# Substitutions in a minibinder against a DUF6881 protein

The target was a DUF6881 domain-containing protein from Tenacibaculum maritimum.

Target sequence: MNYYKAKWLTATKEDPFRMIFEIGSDRFETRKIEFFERGLYGYAYNELEFNGTGLGTVPVPPIKEINESPEFEVEEITKSEFEFLWTLLIKNNTPNATEEDNS

Starting minibinder: MSRAERRRRIFRLRIFRMRYLIGRAPEKEEQLRELKRILRRVGVFPFHKIYREARKEIQQNDDPETYRRLFEEFLDAMEEKYAEFVKAAQ

Predicted starting complex, target first:
């Protein structure tokens, strides 16, 4: 698994200005968080989607190609950095996640 | 079914649902929201140029038939780009 953070430098108010994501060896997204203004966020994993965020339907391009665009800044992050934000935002704030014991 | 095959089915379903939505003649602000939603769910990085061009053109037009047609053209461009990804993966 590889982990990245991205800034969408040309994002408008209604776009996510930051994203973090996990990709598999096939470069498909497997977990994702999108960040919006005023502390709003969305996330996705497996078949679960929150606040309109979904896992991409094509492989993530090589980071060098993404960074050639003036619209984005993408860099690799550690698994620990990703897991910290995931635990903080999803495990601590997901209404349905706190009641997973039922399934 | 492979992850790639599942993601292809999801892409086609999302495009189909979006074409259905547009056929119900949504207001311009709803179309702009849906443009963003589908981009976020199919892939920001490979589709961002198509998205930005479509958003700009839709924002500049106040005629409902025109900005609805521009949204349809956006969906067509996404499908064309997606077909390129599928072909390159072979």
């Amino acid at each position: 698994m590889n982990y990245y953070k991205a800034k969408w430098l040309t994002a408008t108010k209604e776009d996510p200005f930051r994203m973090i994501f996990e990709i598999g060896s096939d470069r498909f997204e497997t977990r994702k968080i999108e960040f919006f203004e005023r502390g709003l966020y969305g996330y996705a994993y497996n078949e679960l989607e929150f606040n309109g965020t979904g896992l991409g339907t094509v492989p993530v391009p090589p980071i060098k190609e993404i960074n050639e665009s003036p619209e984005f800044e993408v860099e690799e992050i550690t698994k620990s950095e990703f897991e910290f934000l995931w635990t903080l935002l999803i495990k601590n704030n997901t209404p349905n996640a706190t009641e997973e014991d039922n399934s | 079914m492979s992850r790639a095959e599942r993601r292809r089915r999801i892409f086609r379903l999302r495009i189909f649902r979006m074409r259905y939505l547009i056929g119900r003649a949504p207001e311009k602000e709803e179309q702009l929201r849906e443009l963003k939603r589908i981009l976020r769910r199919v892939g920001v990085f490979p589709f961002h140029k198509i998205y930005r061009e479509a958003r700009k053109e839709i924002q500049q037009n106040d005629d409902p038939e025109t900005y609805r047609r521009l949204f349809e053209e956006f969906l067509d461009a996404m499908e064309e780009k997606y077909a390129e990804f599928v072909k390159a993966a072979q």

All structures and binding changes described here were predicted by a computational model, not measured.

## Step 1: R7I and Y82H

In the binder's first helix, Arg7 lay against the target's Phe28, Leu55 and Thr57 and hydrogen-bonded to the backbone of Glu29 and Gly56. Tyr82, in the fourth helix, touched target Thr57 and Val58. Relative to the starting design, R7I with Y82H lowered the predicted affinity, so both were dropped.

His82 kept its neighbours and bonded to the Thr57 backbone. Ile7, which has no polar tip, lost the backbone bonds and Leu55, a plausible but unisolated cause.

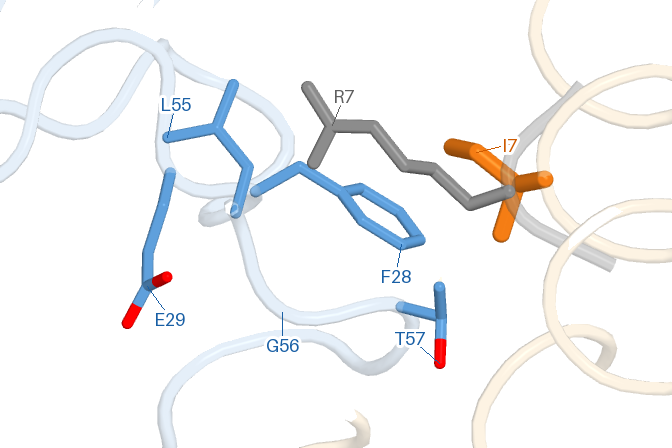
R7I beside target Phe28, Glu29, Leu55, Gly56 and Thr57, with the old side chain gray, the new one orange and target residues blue. Each close-up shows one of several predicted models, with close polar atoms joined by dashes; some don't hold up in repeat predictions, and the text doesn't count them.

## Step 2: I10A and H48V

The binder's Ile10, in the first helix, touched target Thr57, while His48, in the third, rested against Glu71 and Phe72. I10A with H48V was a predicted gain for binding and became the running best.

Ala10 only grazed Thr57, and Val48 kept both of histidine's partners. A compact nonpolar side chain may suit the Phe72 ring better, but neither substitution could be credited separately.

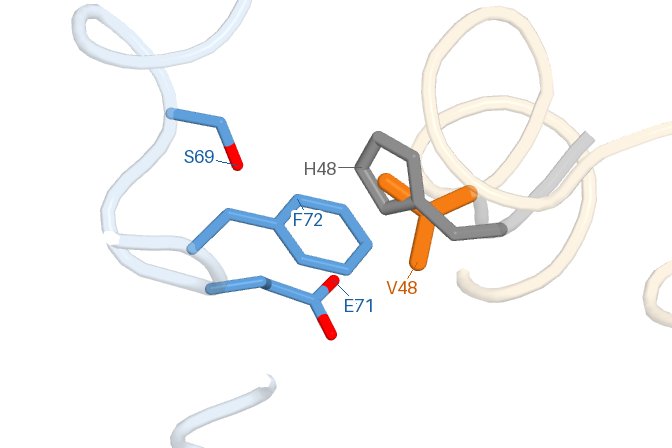
H48V beside target Ser69, Glu71 and Phe72.

## Step 3: Y82F

In the new running best, binder Tyr82 touched target Val58 and hydrogen-bonded to the Thr57 backbone. The model estimated that Y82F greatly diminished binding, and it was rejected.

Phe82 still touched Val58 but lacked the hydroxyl needed for the bond. Binder Val42 also lost its backbone pairing with Val58, suggesting that the hydroxyl helped align this target loop with the binder.

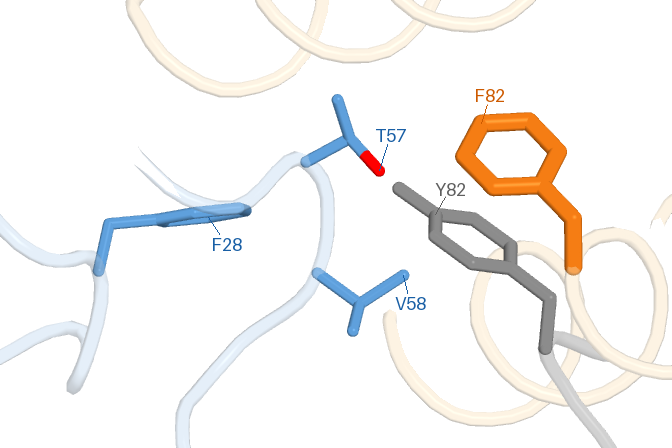
Y82F beside target Phe28, Thr57 and Val58.

## Step 4: R41H

Arg41, in the binder's second helix, formed a salt bridge with target Glu49 and bonded to the Gly52 backbone. With R41H, predicted affinity fell below that of the running best, so arginine stayed.

His41 preserved the Gly52 bond but not the salt bridge. Shorter and mostly uncharged at neutral pH, histidine was probably a poor partner for the glutamate.

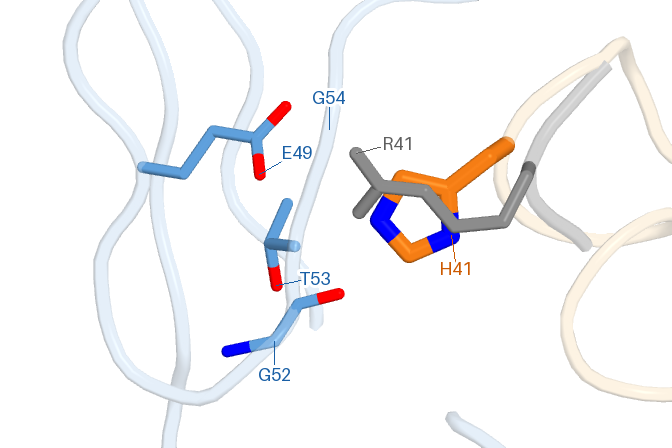
R41H beside target Glu49, Gly52, Thr53 and Gly54.

## Step 5: F85I

Phe85, in the binder's fourth helix, lay against target Pro59 and Pro61. F85I was a computed gain for binding and joined I10A and H48V in the running best.

Ile85 touched Val58 and Pro59, while binder Val42 gained side-chain contact with Val58 and Tyr82 with Thr57. The smaller, branched side chain may have let this nonpolar cluster settle more closely around the target loop.

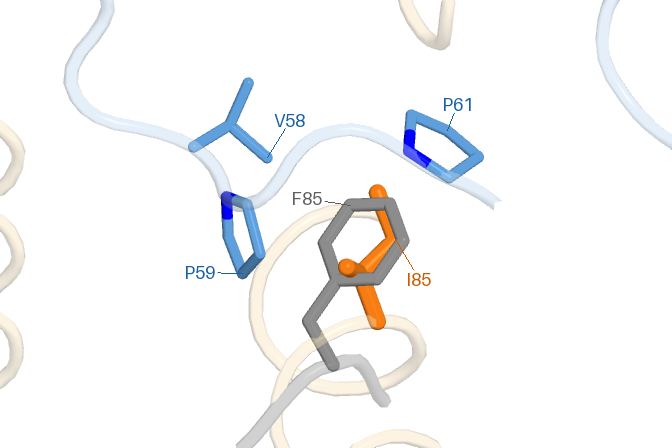
F85I beside target Val58, Pro59 and Pro61.

## Step 6: R41H with Ile85 in place

Binder Arg41 still engaged target Glu49 and the Gly52 backbone. The model estimated that R41H diminished binding on this background too, and it was discarded.

His41 kept the Gly52 bond and added contact with Gly54, which apparently did not repay the missing salt bridge. Its binder neighbour Arg40 also lost its hold on target Trp8, Glu14 and Asp15.

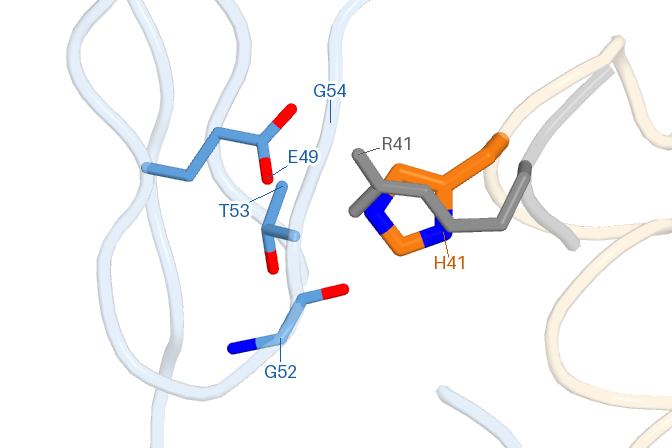
R41H beside target Glu49, Gly52, Thr53 and Gly54.

## Step 7: M78V and Y82F

In the binder's fourth helix, Met78 made no lasting target contact, whereas Tyr82 touched Thr57 and Val58 and bonded to the Thr57 backbone. M78V with Y82F lowered predicted affinity relative to the running best, and neither was kept.

Val78 stayed off the interface. Phe82 retained the nonpolar contacts, but its hydrogen bond and the pairing of binder Val42 with target Val58 disappeared, again pointing to the hydroxyl.

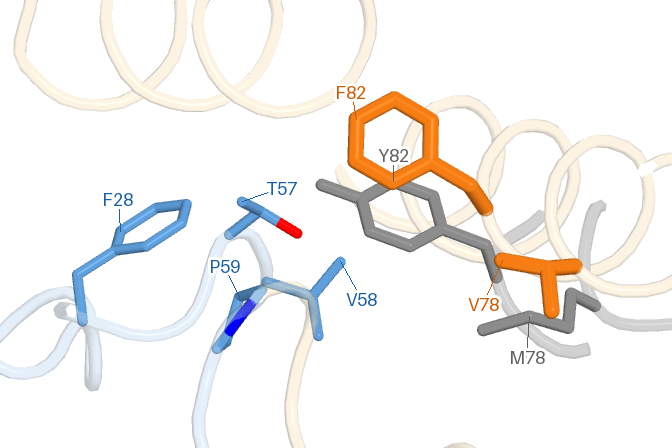
Y82F and M78V, with target Phe28, Thr57, Val58 and Pro59.

## Step 8: R24K and R33A

Neither Arg24, in the binder's first helix, nor Arg33, in its second, touched the target consistently. R24K with R33A was a predicted loss for binding and was set aside.

The replacements made no lasting contact either. Binder Lys36 eased away from target Asp15, and Tyr82 from Thr57, but the contacts did not clearly explain the result.

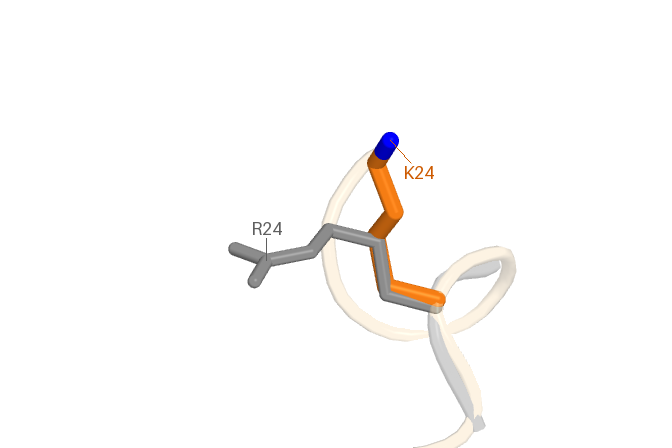
R24K, with no target residue close enough to be drawn.

## Step 9: R52K

Arg52, in the binder's third helix, leaned on target Glu71, formed a salt bridge with it, and bonded to the side chain and backbone of Thr10. The model estimated that R52K left binding about unchanged, so the running best stood.

Lys52 kept the Glu71 interactions and gave up Thr10. Positive charge therefore seemed to matter more here than arginine's extra hydrogen bonds.

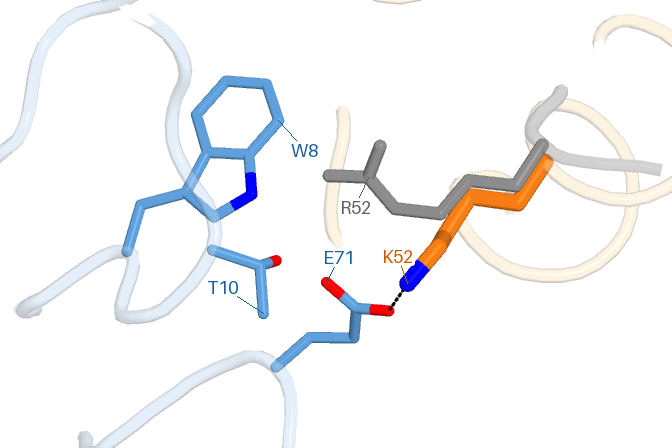
R52K beside target Trp8, Thr10 and Glu71.

## Step 10: R41H and P46A

Binder Arg41 engaged target Glu49 and Gly52, and Pro46, in the loop after the second helix, sat against Val58 and Pro61. With R41H and P46A, predicted affinity dropped below that of the running best, and the pair was rejected.

His41 again lacked the salt bridge, and Ala46 scarcely reached proline's former partners. Since R41H was unfavorable alone, any cost of P46A remained uncertain.

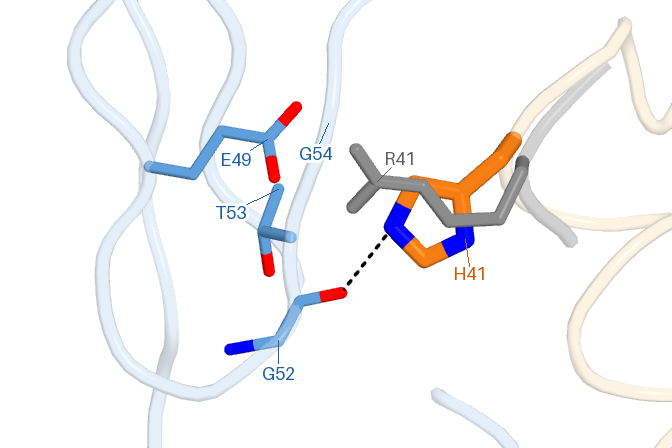
R41H beside target Glu49, Gly52, Thr53 and Gly54.

## Step 11: R7K and R52E

Binder Arg7 spanned target Phe28, Leu55 and Thr57 and bonded to the Glu29 and Gly56 backbone, while Arg52 engaged Thr10 and Glu71. R7K with R52E was a large predicted loss for binding and was not carried forward.

Lys7 lost Glu29 and Leu55. Glu52 lost the Thr10 bonds and placed a negative charge beside Glu71, likely turning attraction into repulsion. Both substitutions could have contributed.

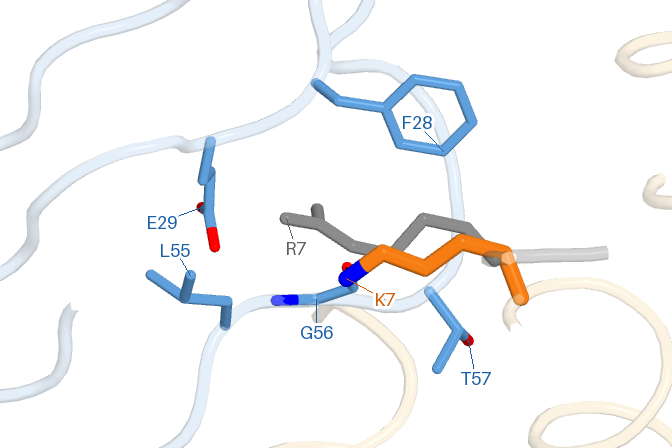
R7K beside target Phe28, Glu29, Leu55, Gly56 and Thr57.

## Step 12: V44L and V48L

The binder's loop residue Val44 nestled against target Trp8, Met19 and Phe72, and Val48 touched Glu71 and Phe72. The model estimated that V44L with V48L diminished binding, so both valines stayed.

Despite being larger, Leu44 lost Met19 and Leu48 lost Glu71. Shape may have counted for more than nonpolar bulk on this patch, though the two effects could not be separated.

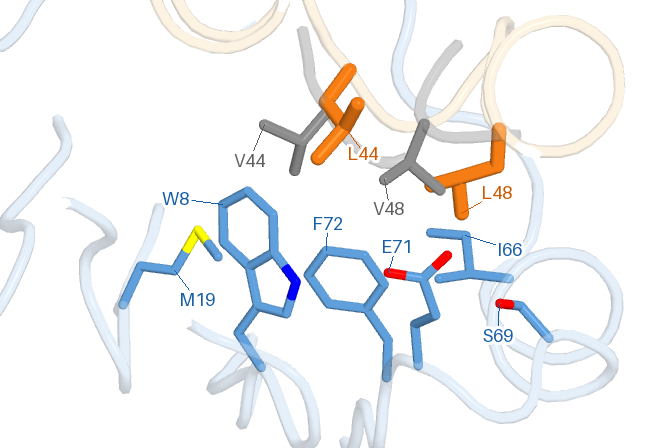
V44L and V48L, with target Trp8, Met19, Ile66, Ser69, Glu71 and Phe72.

## Step 13: R7K and P46E

Binder Arg7 linked the target's Phe28–Glu29 and Leu55–Thr57 stretches, and Pro46 rested on Val58 and Pro61. R7K with P46E sharply lowered predicted affinity relative to the running best, and both were dropped.

Lys7 again kept the Gly56 bond but lost Glu29 and Leu55. Glu46 retained proline's partners, but put a charge against nonpolar residues and probably loosened the binder's loop. Either change could have been responsible.

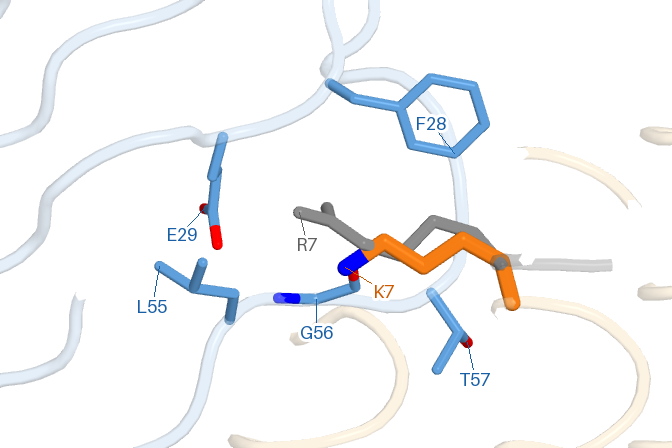
R7K beside target Phe28, Glu29, Leu55, Gly56 and Thr57.

## Step 14: K36R

Lys36, in the binder's second helix, lay against target Asp15 and formed a salt bridge with it. K36R was a computed loss for binding, so lysine remained.

Arg36 kept the bridge but leaned on Glu14 instead. Binder Val42 and Ile85 lost side-chain contact with Val58, and Tyr82 with Thr57, so the bulkier tip may have nudged the binder out of its close fit.

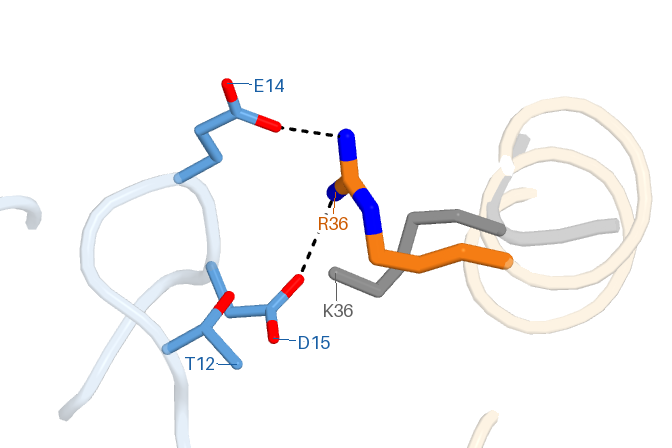
K36R beside target Thr12, Glu14 and Asp15.

## Step 15: R7F

Binder Arg7 combined contact with target Phe28, Leu55 and Thr57 with backbone bonds to Glu29 and Gly56. The model estimated that R7F greatly diminished binding, and it was rejected.

Phe7 touched Phe28 and Thr57 but lost Leu55 and both bonds. This lone substitution supported the inference from the paired ones: the site needed arginine's reach and its broad, hydrogen-donating tip.

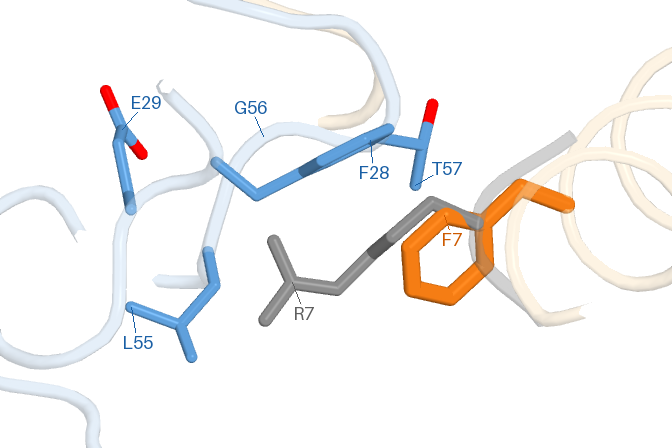
R7F beside target Phe28, Glu29, Leu55, Gly56 and Thr57.

## Step 16: F11I

Phe11, in the binder's first helix, only brushed target Thr57. With F11I, predicted affinity fell far below that of the running best, so phenylalanine stayed.

Ile11 was equally marginal, so direct contact did not explain the drop. Binder Arg3 lost target Asp26 and Phe28, and Arg7 lost Phe28, hinting that the ring had helped position the helix.

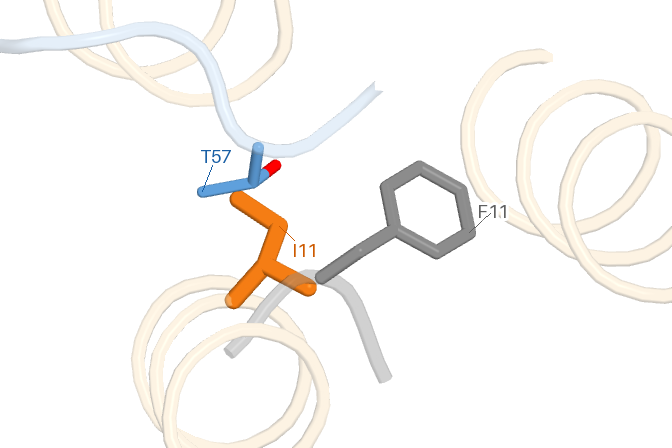
F11I beside target Thr57.

## Step 17: R7M and Y82H

Binder Arg7 bonded to the target backbone at Glu29 and Gly56, and Tyr82 at Thr57, each amid nonpolar contacts. R7M with Y82H was a predicted loss for binding and was discarded.

Met7 kept Phe28 and Thr57 but lost Leu55 and the bonds. His82, unlike in step 1, made no hydrogen bond and only skimmed Val58. Losing these polar anchors was the likely cause, in unknown proportions.

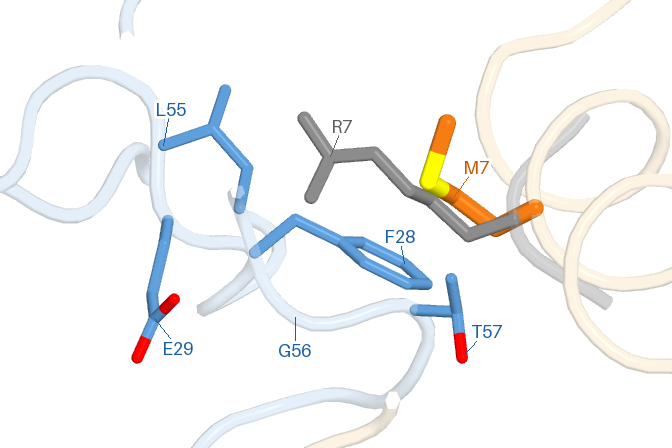
R7M beside target Phe28, Glu29, Leu55, Gly56 and Thr57.

## The overall best design

The best design carried I10A, H48V and F85I. Its interface was modelled with confidence, and it was predicted to bind far better than the starting design.

Final sequence: MSRAERRRRAFRLRIFRMRYLIGRAPEKEEQLRELKRILRRVGVFPFVKIYREARKEIQQNDDPETYRRLFEEFLDAMEEKYAEIVKAAQ

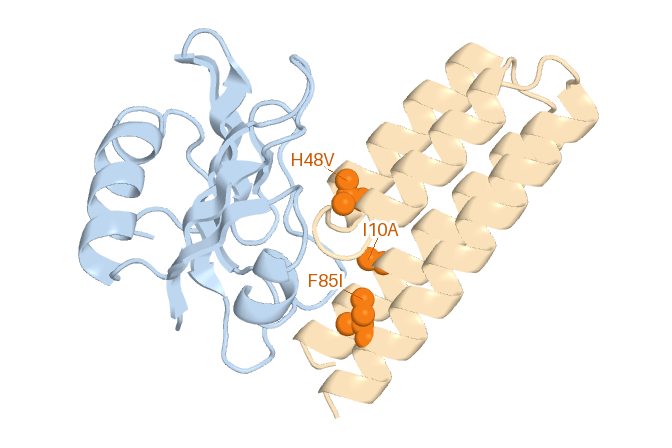
The whole final complex, with the target pale blue, the binder pale orange and side chains that differ from the start as orange spheres.

## What this target wants from a binder

The predictions favored a nonpolar centre held by well-placed polar anchors. At the centre, binder Val44 and Phe45 covered the target's strand surface around Trp8, Met19, Phe21 and Phe72, though Phe45 was never varied. Val42, Pro46, Phe47 and Ile85 surrounded target Val58. Compact, branched side chains did well: isoleucine beat phenylalanine at binder position 85, and valines beat a pair of leucines at 44 and 48.

For anchors, the predictions favored binder Arg7, bonding to the target backbone at Glu29 and Gly56, and Tyr82, bonding at Thr57. The target's acidic residues suited positive partners: Arg41 for Glu49, Lys36 for Asp15, and arginine or lysine at 52 for Glu71. Binder Arg3 and Arg40, also never varied, paired with Asp26 and with Asp15 and Glu34, respectively.

The predictions argued against replacing Arg7, removing the Tyr82 hydroxyl, or putting histidine at 41 or arginine at 36. Glutamate at 46 or 52 looked risky, although each appeared only alongside R7K. They also favored keeping Phe11, whose faint target contact gave no sign of how much it mattered.